The starting design was a nanobody of 121 residues, and it had no reliably predicted position on its target, an Smr domain-containing protein from a Legionellales bacterium. Structures and outcomes here were computed rather than measured, so every effect on binding is a prediction.

Target sequence: MNYEYEETVGNNETFNVRKPGVTQNQMRHLKQSKNHHIIDLHGLKFTEAKLALDQAISGKFKILKIIHGKGYHSEDMKPVLKNMVFHDLSDHPKVIAFCSAKPNDGGVGATYVLLKGGS

Starting design: QVQLVESGGGLVQAGGSLRLSCAASGFTASDYLTAWYRQAPGKEREWVAAIRSDSGIKRYADSVKGRFTISRDNAKNTVYLQMNSLKPEDTAVYYCNVLDFSDGSRPKKYWGQGTQVTVSA

Predicted structure:
């Protein structure tokens, strides 16, 4: 598994991604939900974290909170897990929207995810 | 206590086949991922294959696609790795790993002790 991506995200970069068909109202509800299913990637090695993220996306919960950290403790100050989360969420067909967590809920170190098929 | 026990390793000639088993005991989680890793001498441990507990969705490293098959027997709580068309490059200690997501916090990690696979030319 190759974790060298061509594009990298910044440690303090926020996400606010809507794929086609997702409204601002849906994004607001994603950000304000009290029911995010939490997957904490902190402490997992890159391959473990990538498999865990795939597990979460393919599972039964449609509103997720992915905790990945900011990367300040990584070698070269690179946000390796955050960058992987950005690229994998961007590319996955079941992911329809994602955004950084609220400042009091993890901020740029966590990502809220909305998945297709939440009925 | 959760225990993972690998078995089925051994010596085989190139082109041959082996089936590895990972038997889990003391494990009652409902939301988990089982994976096989391998480590050759002097190399870092690398991921080989994974299977999800709930859906049975399978994933493979590019180096083993088409040759290895992961599967699960729920009745025996055992995950298998069928390895066909083995090459000397597949020589390694193979480890079973479980990531348990069931408590909604940081995943718990479990490892087996490993089983040796040696593929001779």
């Amino acid at each position: 598994m190759n974790y060298e991506y061509e594009e990298t995200v910044g440690n303090n970069e926020t996400f606010n991604v809507r794929k086609p068909g997702v409204t601002q109202n849906q994004m607001r509800h994603l950000k304000q939900s009290k029911n995010h299913h939490i997957i904490d990637l902190h402490g997992l090695k890159f391959t473990e974290a990538k498999l865990a993220l795939d597990q979460a996306i393919s599972g039964k919960f449609k509103i997720l909170k992915i905790i990945h950290g900011k990367g300040y403790h990584s070698e070269d100050m690179k946000p390796v897990l955050k960058n992987m989360v950005f690229h994998d969420l961007s590319d996955h067909p079941k992911v329809i929207a994602f955004c950084s967590a609220k400042p009091n809920d993890g901020g740029v170190g966590a990502t809220y995810v909305l998945l297709k098929g939440g009925s | 206590q959760v225990q993972l026990v690998e078995s089925g390793g051994g010596l085989v000639q190139a082109g041959g086949s082996l089936r590895l088993s990972c038997a889990a005991s003391g494990f009652t989680a409902s939301d988990y991922l089982t994976a096989w890793y391998r480590q050759a001498p002097g190399k870092e441990r690398e991921w080989v294959a994974a299977i999800r507990s709930d859906s049975g969705i399978k994933r493979y490293a590019d180096s083993v696609k088409g040759r290895f098959t992961i599967s699960r027997d729920n009745a025996k709580n055992t995950v298998y790795l069928q390895m066909n068309s083995l090459k000397p490059e597949d020589t390694a200690v193979y480890y079973c790993n479980v990531l348990d997501f069931s408590d909604g916090s940081r995943p718990k990690k479990y490892w087996g002790q490993g089983t040796q696979v040696t593929v001779s030319a």

Residues are numbered sequentially along each chain, not by an antibody scheme. Each trial was compared with the working design, the best found up to that point.

## Trial 1: R52D

Upon R52D, the complex was predicted to form less readily. The edit reversed a charge in the binder's CDR2 loop, but neither version had a dependable pose, so no contact could account for the decline.

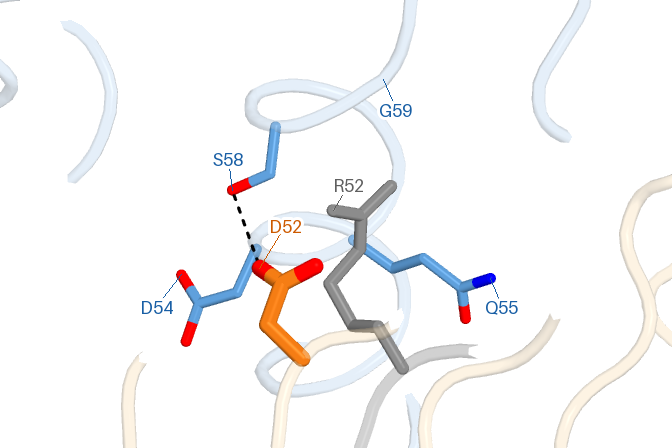
R52D near target Asp54, Gln55 and Ser58, with the old side chain gray, the new one orange and target residues blue, as in all close-ups. Here and below, any dashes link polar atoms that lie close in one sampled model; the text follows the consensus of the predictions, so the two can differ.

## Trial 2: A50M

For A50M, binding was expected to fall. A long, flexible side chain replaced a methyl group in CDR2, and the binder's position remained unresolved.

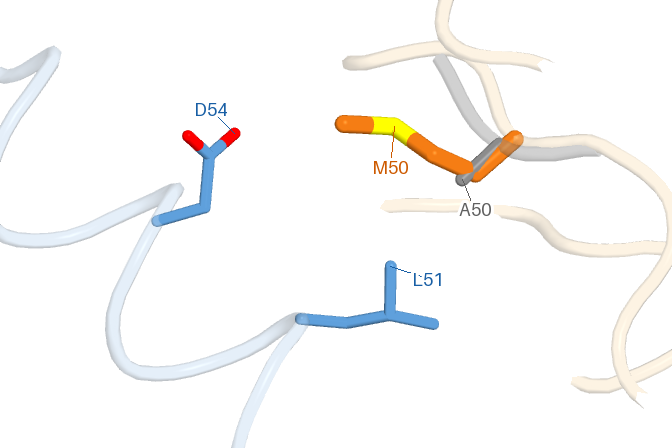
A50M beside target Leu51 and Asp54.

## Trial 3: L99A

L99A gave looser predicted binding than the working design. It removed most of a hydrophobic side chain from CDR3, though what that leucine had touched was uncertain.

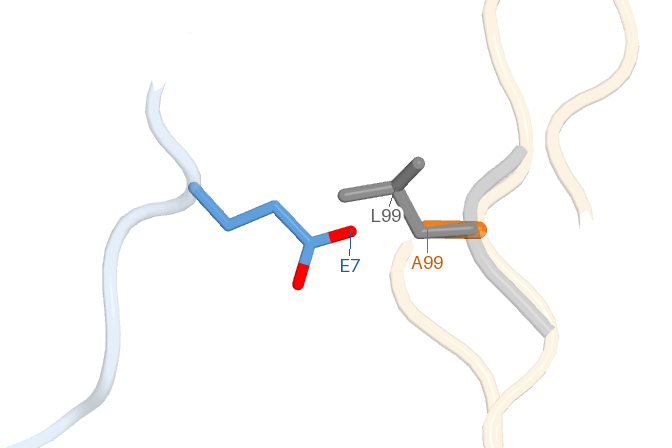
L99A with target Glu7, the old binder laid onto the new pose.

## Trial 4: R59I

Following R59I, the modelled complex was less stable. This CDR2 position exchanged its positive charge for a branched hydrocarbon, and no clear interface emerged.

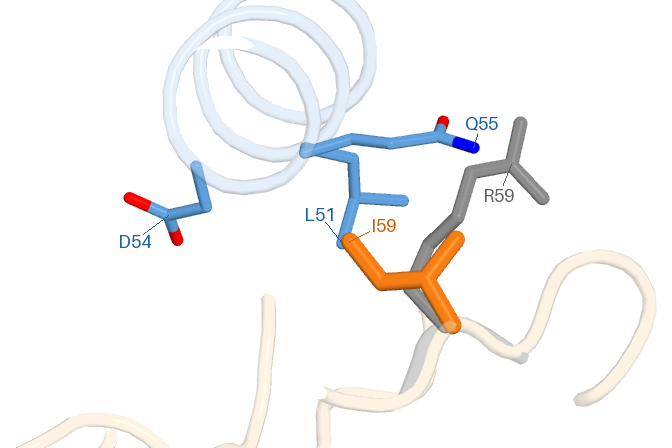
R59I with target Leu51, Asp54 and Gln55, the old binder laid onto the new pose.

## Trial 5: A50Y

The prediction for A50Y was a weaker interface. Like methionine, tyrosine added bulk at binder position 50, which may hint at limited room, although no trustworthy pose showed a clash.

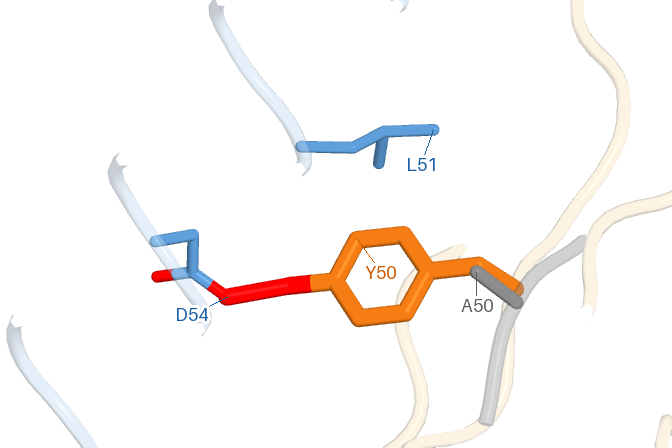
A50Y beside target Leu51 and Asp54.

## Trial 6: R59F

With R59F in place, the binder was predicted to bind worse. Both hydrophobic replacements of its Arg59 had now fared poorly, suggesting that the charge was useful, though its partner could not be identified.

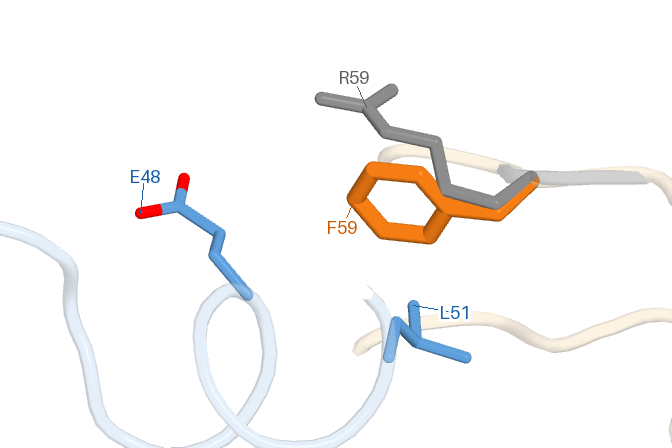
R59F with target Glu48 and Leu51, the old binder laid onto the new pose.

## Trial 7: G104I

Upon G104I, the complex was expected to form less readily. Isoleucine restricts the backbone far more than glycine does, but with the binder still unplaced, the effect of this CDR3 edit on contacts was unknown.

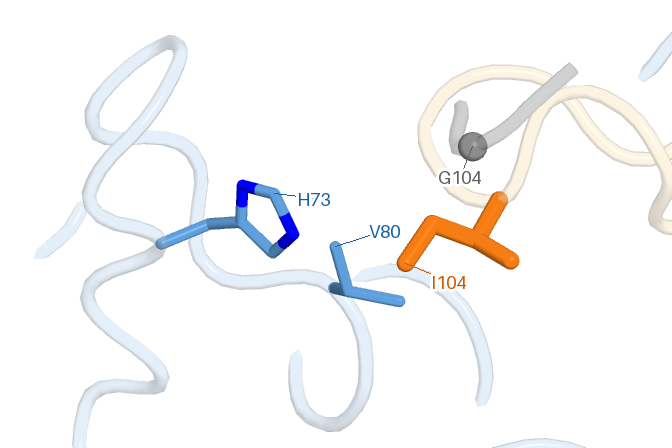
G104I with target His73 and Val80, the old binder laid onto the new pose.

## Trial 8: G104L

For G104L, predicted binding fell. Leucine branches farther from the backbone than isoleucine, yet it too left the pose unsettled. CDR3 may have needed glycine's flexibility here.

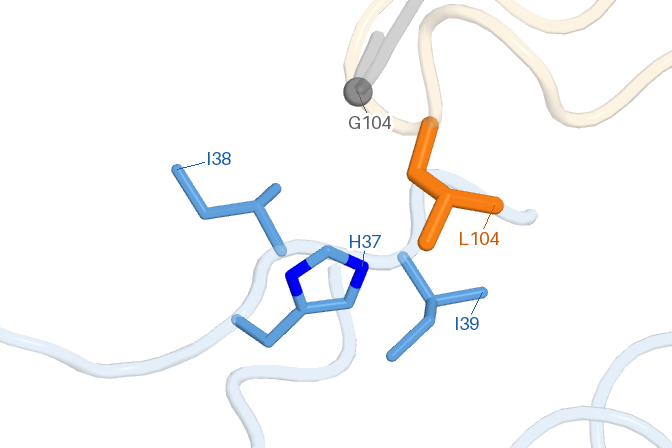
G104L beside target His37, Ile38 and Ile39.

## Trial 9: L99F and G104D

Together, L99F and G104D were predicted to loosen binding. CDR3 gained an aromatic ring and a negative charge, and there were no reliable contacts to separate their effects.

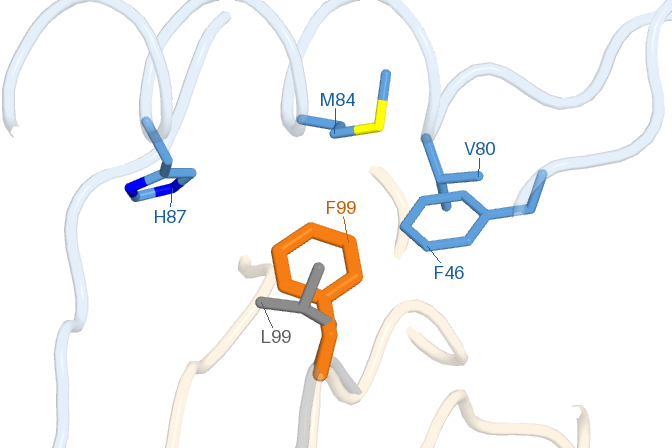
L99F with target Phe46, Val80, Met84 and His87, the old binder laid onto the new pose.

## Trial 10: L99N

Following L99N, the complex was computed to be less stable. Asparagine is near leucine in size but polar. No substitute tried at binder position 99 had helped, for reasons the uncertain poses could not reveal.

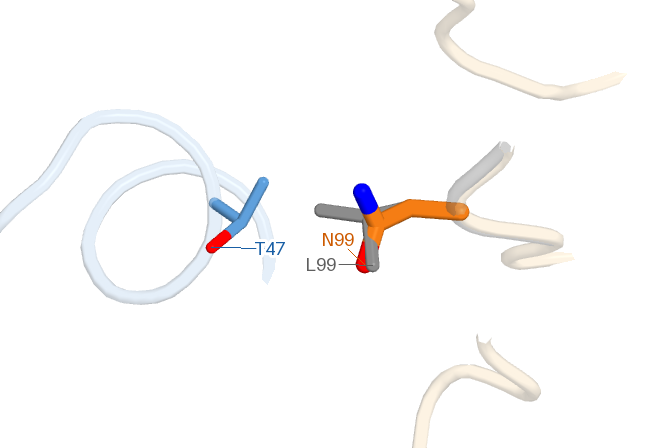
L99N with target Thr47, the old binder laid onto the new pose.

## Trial 11: K109T

K109T weakened the predicted interface. It shortened a CDR3 side chain and removed its positive charge, again without giving the binder a definite site.

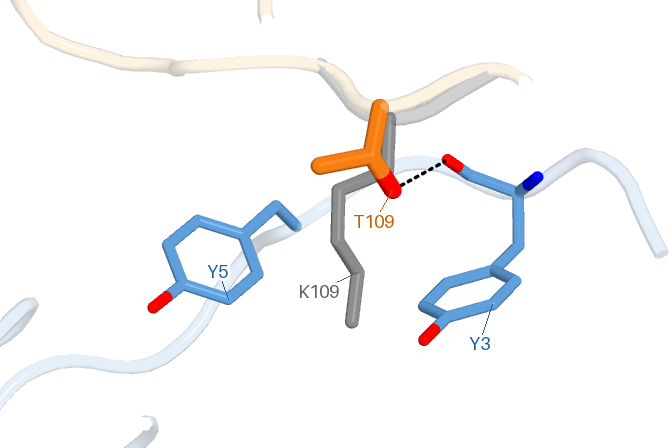
K109T with target Tyr3 and Tyr5, the old binder laid onto the new pose.

## Trial 12: A50V and R106H

With A50V and R106H in place, the binder was expected to bind worse. The first enlarged a CDR2 side chain, and the second largely removed a CDR3 charge. The pose stayed doubtful, and neither edit could be singled out. The starting sequence was still the working design.

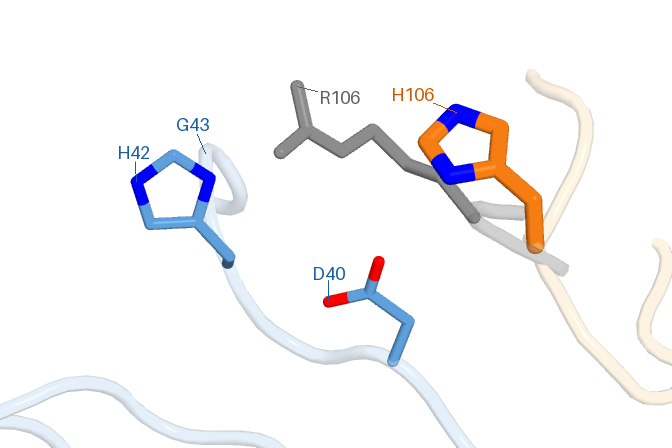
R106H beside target Asp40, His42 and Gly43.

## Trial 13: R52Q and P107V

Upon R52Q and P107V, the complex was predicted to form far more readily, and a credible pose appeared. In CDR2, the binder's Gln52 hydrogen-bonded to target Asp54 and lay against Gln55, both on a helix. In CDR3, its Val107 rested on Leu44 in a target loop.

Glutamine's neutral amide can donate and accept hydrogen bonds, and may have fitted this polar patch better than either arginine or aspartate. Valine offered a hydrophobic surface for the leucine and, unlike proline, a backbone NH. Neither edit was tested alone, so the gain belonged to the pair. Both were carried forward.

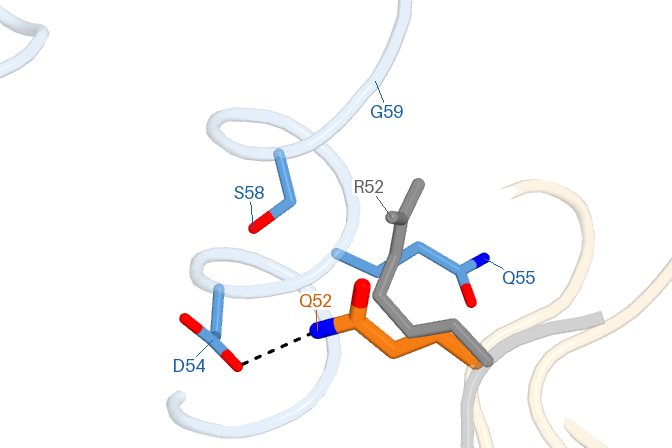
R52Q beside target Asp54, Gln55, Ser58 and Gly59.

## Trial 14: S105G

For S105G, binding was expected to hold about level. Serine and glycine alike only grazed target Asp40, so this CDR3 hydroxyl apparently contributed little. The working design kept Ser105.

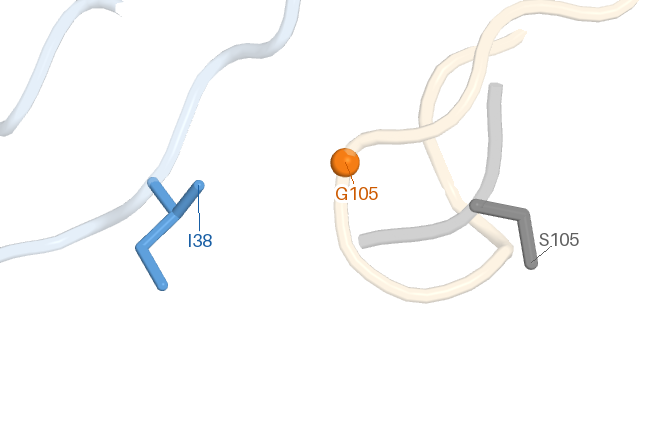
S105G with target Ile38, the old binder laid onto the new pose.

## Trial 15: L33V and S105A

The pairing of L33V and S105A gave far looser predicted binding than the working design. In CDR1, Leu33 had touched target Leu51 and Gln55, whereas the shorter valine reached only Gln55. The binder's Ala105 brushed target Asp40 as serine had, and its Gln52 gained packing against Asp54. Losing the hydrophobic contact with Leu51 may have mattered, but the two edits could not be judged separately. Neither was kept.

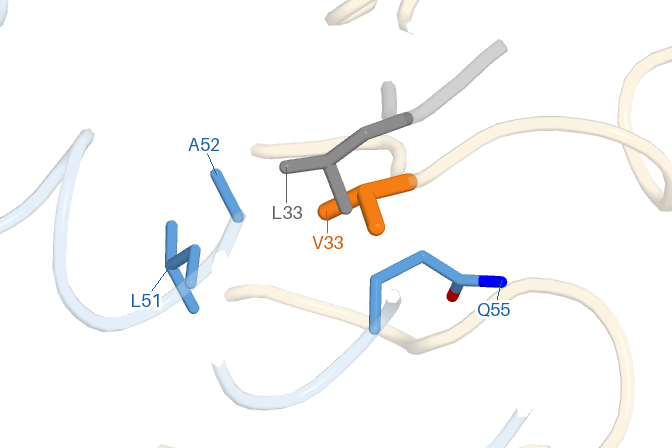
L33V beside target Leu51, Ala52 and Gln55.

## Trial 16: R106F

Following R106F, the modelled complex was far less stable. The binder's Arg106 had lain against target His42, and with phenylalanine the pose became unreliable. A rigid, uncharged ring was presumably a poor substitute for a flexible cation near the target's acidic Asp40. Arginine stayed.

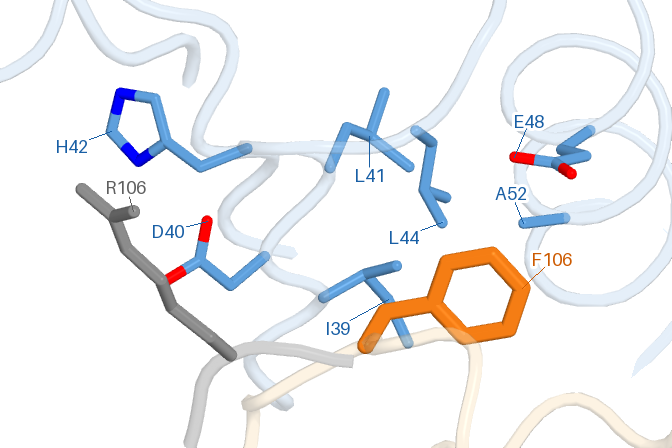
R106F with target residues including Asp40, His42 and Leu44, the variant laid onto the earlier design's pose.

## Trial 17: F101L

F101L strengthened the predicted interface. In CDR3, Phe101 had packed against Ala52 and Gln55 on the target helix. Leucine retained both contacts and also reached Ile39 on the target strand.

Other contacts shifted too. The binder's Asp31 and the backbone of its Tyr32 gained hydrogen bonds to target Gln55, while its Ser53 backbone lost one. Its Val107 formed a backbone-to-backbone hydrogen bond with target Asp40, something the original proline could not have donated. The smaller leucine may have let the loops settle more closely between helix and strand. F101L joined the working design.

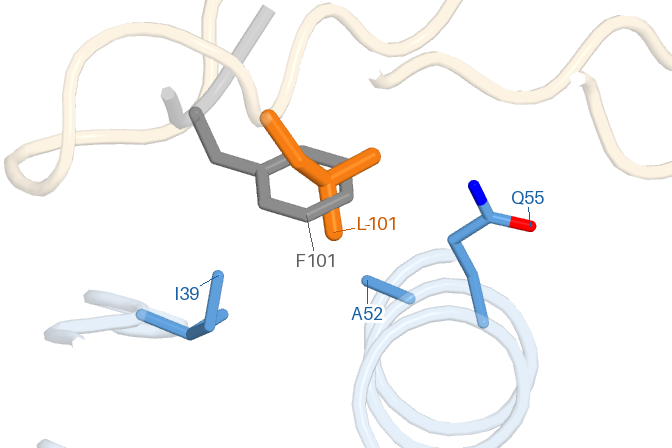
F101L beside target Ile39, Ala52 and Gln55.

## Trial 18: L33V

With L33V alone added, the binder was predicted to bind better. In this working design, Leu33 had touched only target Leu51, while valine touched both Leu51 and Gln55. The binder's Gln52 gained hydrogen bonds to target Ser58 and the Asp54 backbone. Its Ser53 backbone recovered the bond to Gln55, and its Tyr32 backbone lost one.

The same substitution had been part of a large predicted loss in trial 15, with Phe101 and Ala105 present. Valine's fit may therefore have depended on Leu101, or S105A may have caused that loss; the trials did not distinguish these explanations. L33V was kept.

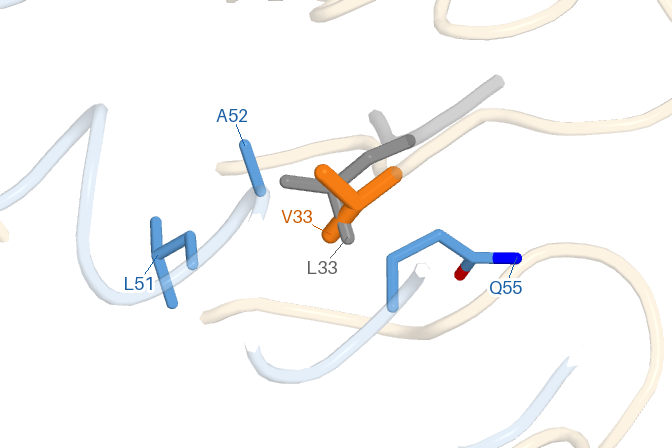
L33V beside target Leu51, Ala52 and Gln55.

## The final design and the target's preferences

The best design overall carried L33V, R52Q, F101L and P107V. It had a confidently modelled interface and was predicted to bind far better than the start.

Final design: QVQLVESGGGLVQAGGSLRLSCAASGFTASDYVTAWYRQAPGKEREWVAAIQSDSGIKRYADSVKGRFTISRDNAKNTVYLQMNSLKPEDTAVYYCNVLDLSDGSRVKKYWGQGTQVTVSA

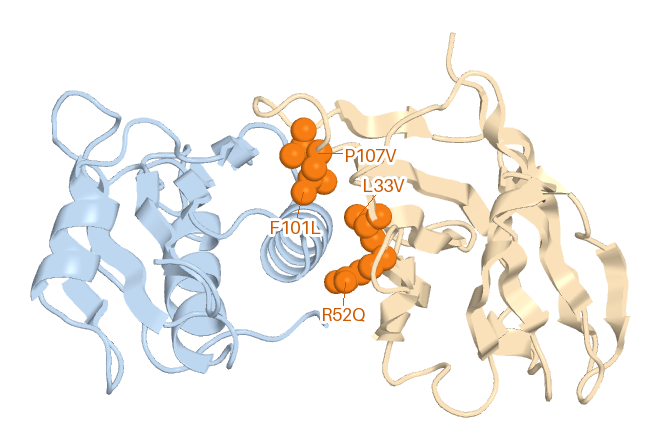
The final complex, with the target pale blue, the binder pale orange and the side chains that differ from the start as orange spheres.

The predictions favored modest hydrophobic side chains against the target's helix and the neighboring strand and loop. Binder Val33, Ala50 and framework Trp47 covered target Leu51. Binder Leu101 met Ile39, Ala52, Gln55 and Ala56, while Leu99 lay against Glu48. Val107 packed on target Leu44 and paired its backbone with Asp40.

Around this packing, the models favored hydrogen-bonding groups and positive charges. Binder Gln52 bonded to target Asp54 and Ser58, and binder Asp31 and Ser53 to Gln55. The binder's Arg59, Arg106 and Lys109 formed salt bridges with target Asp54, Asp40 and Glu48, respectively.

The predictions argued against removing those positive charges, placing an acid at binder position 52, enlarging Ala50, or replacing Leu99 or Gly104. Most of those warnings came from designs without a settled pose, so they were less secure than the preferences for arginine over phenylalanine at 106 and leucine over phenylalanine at 101.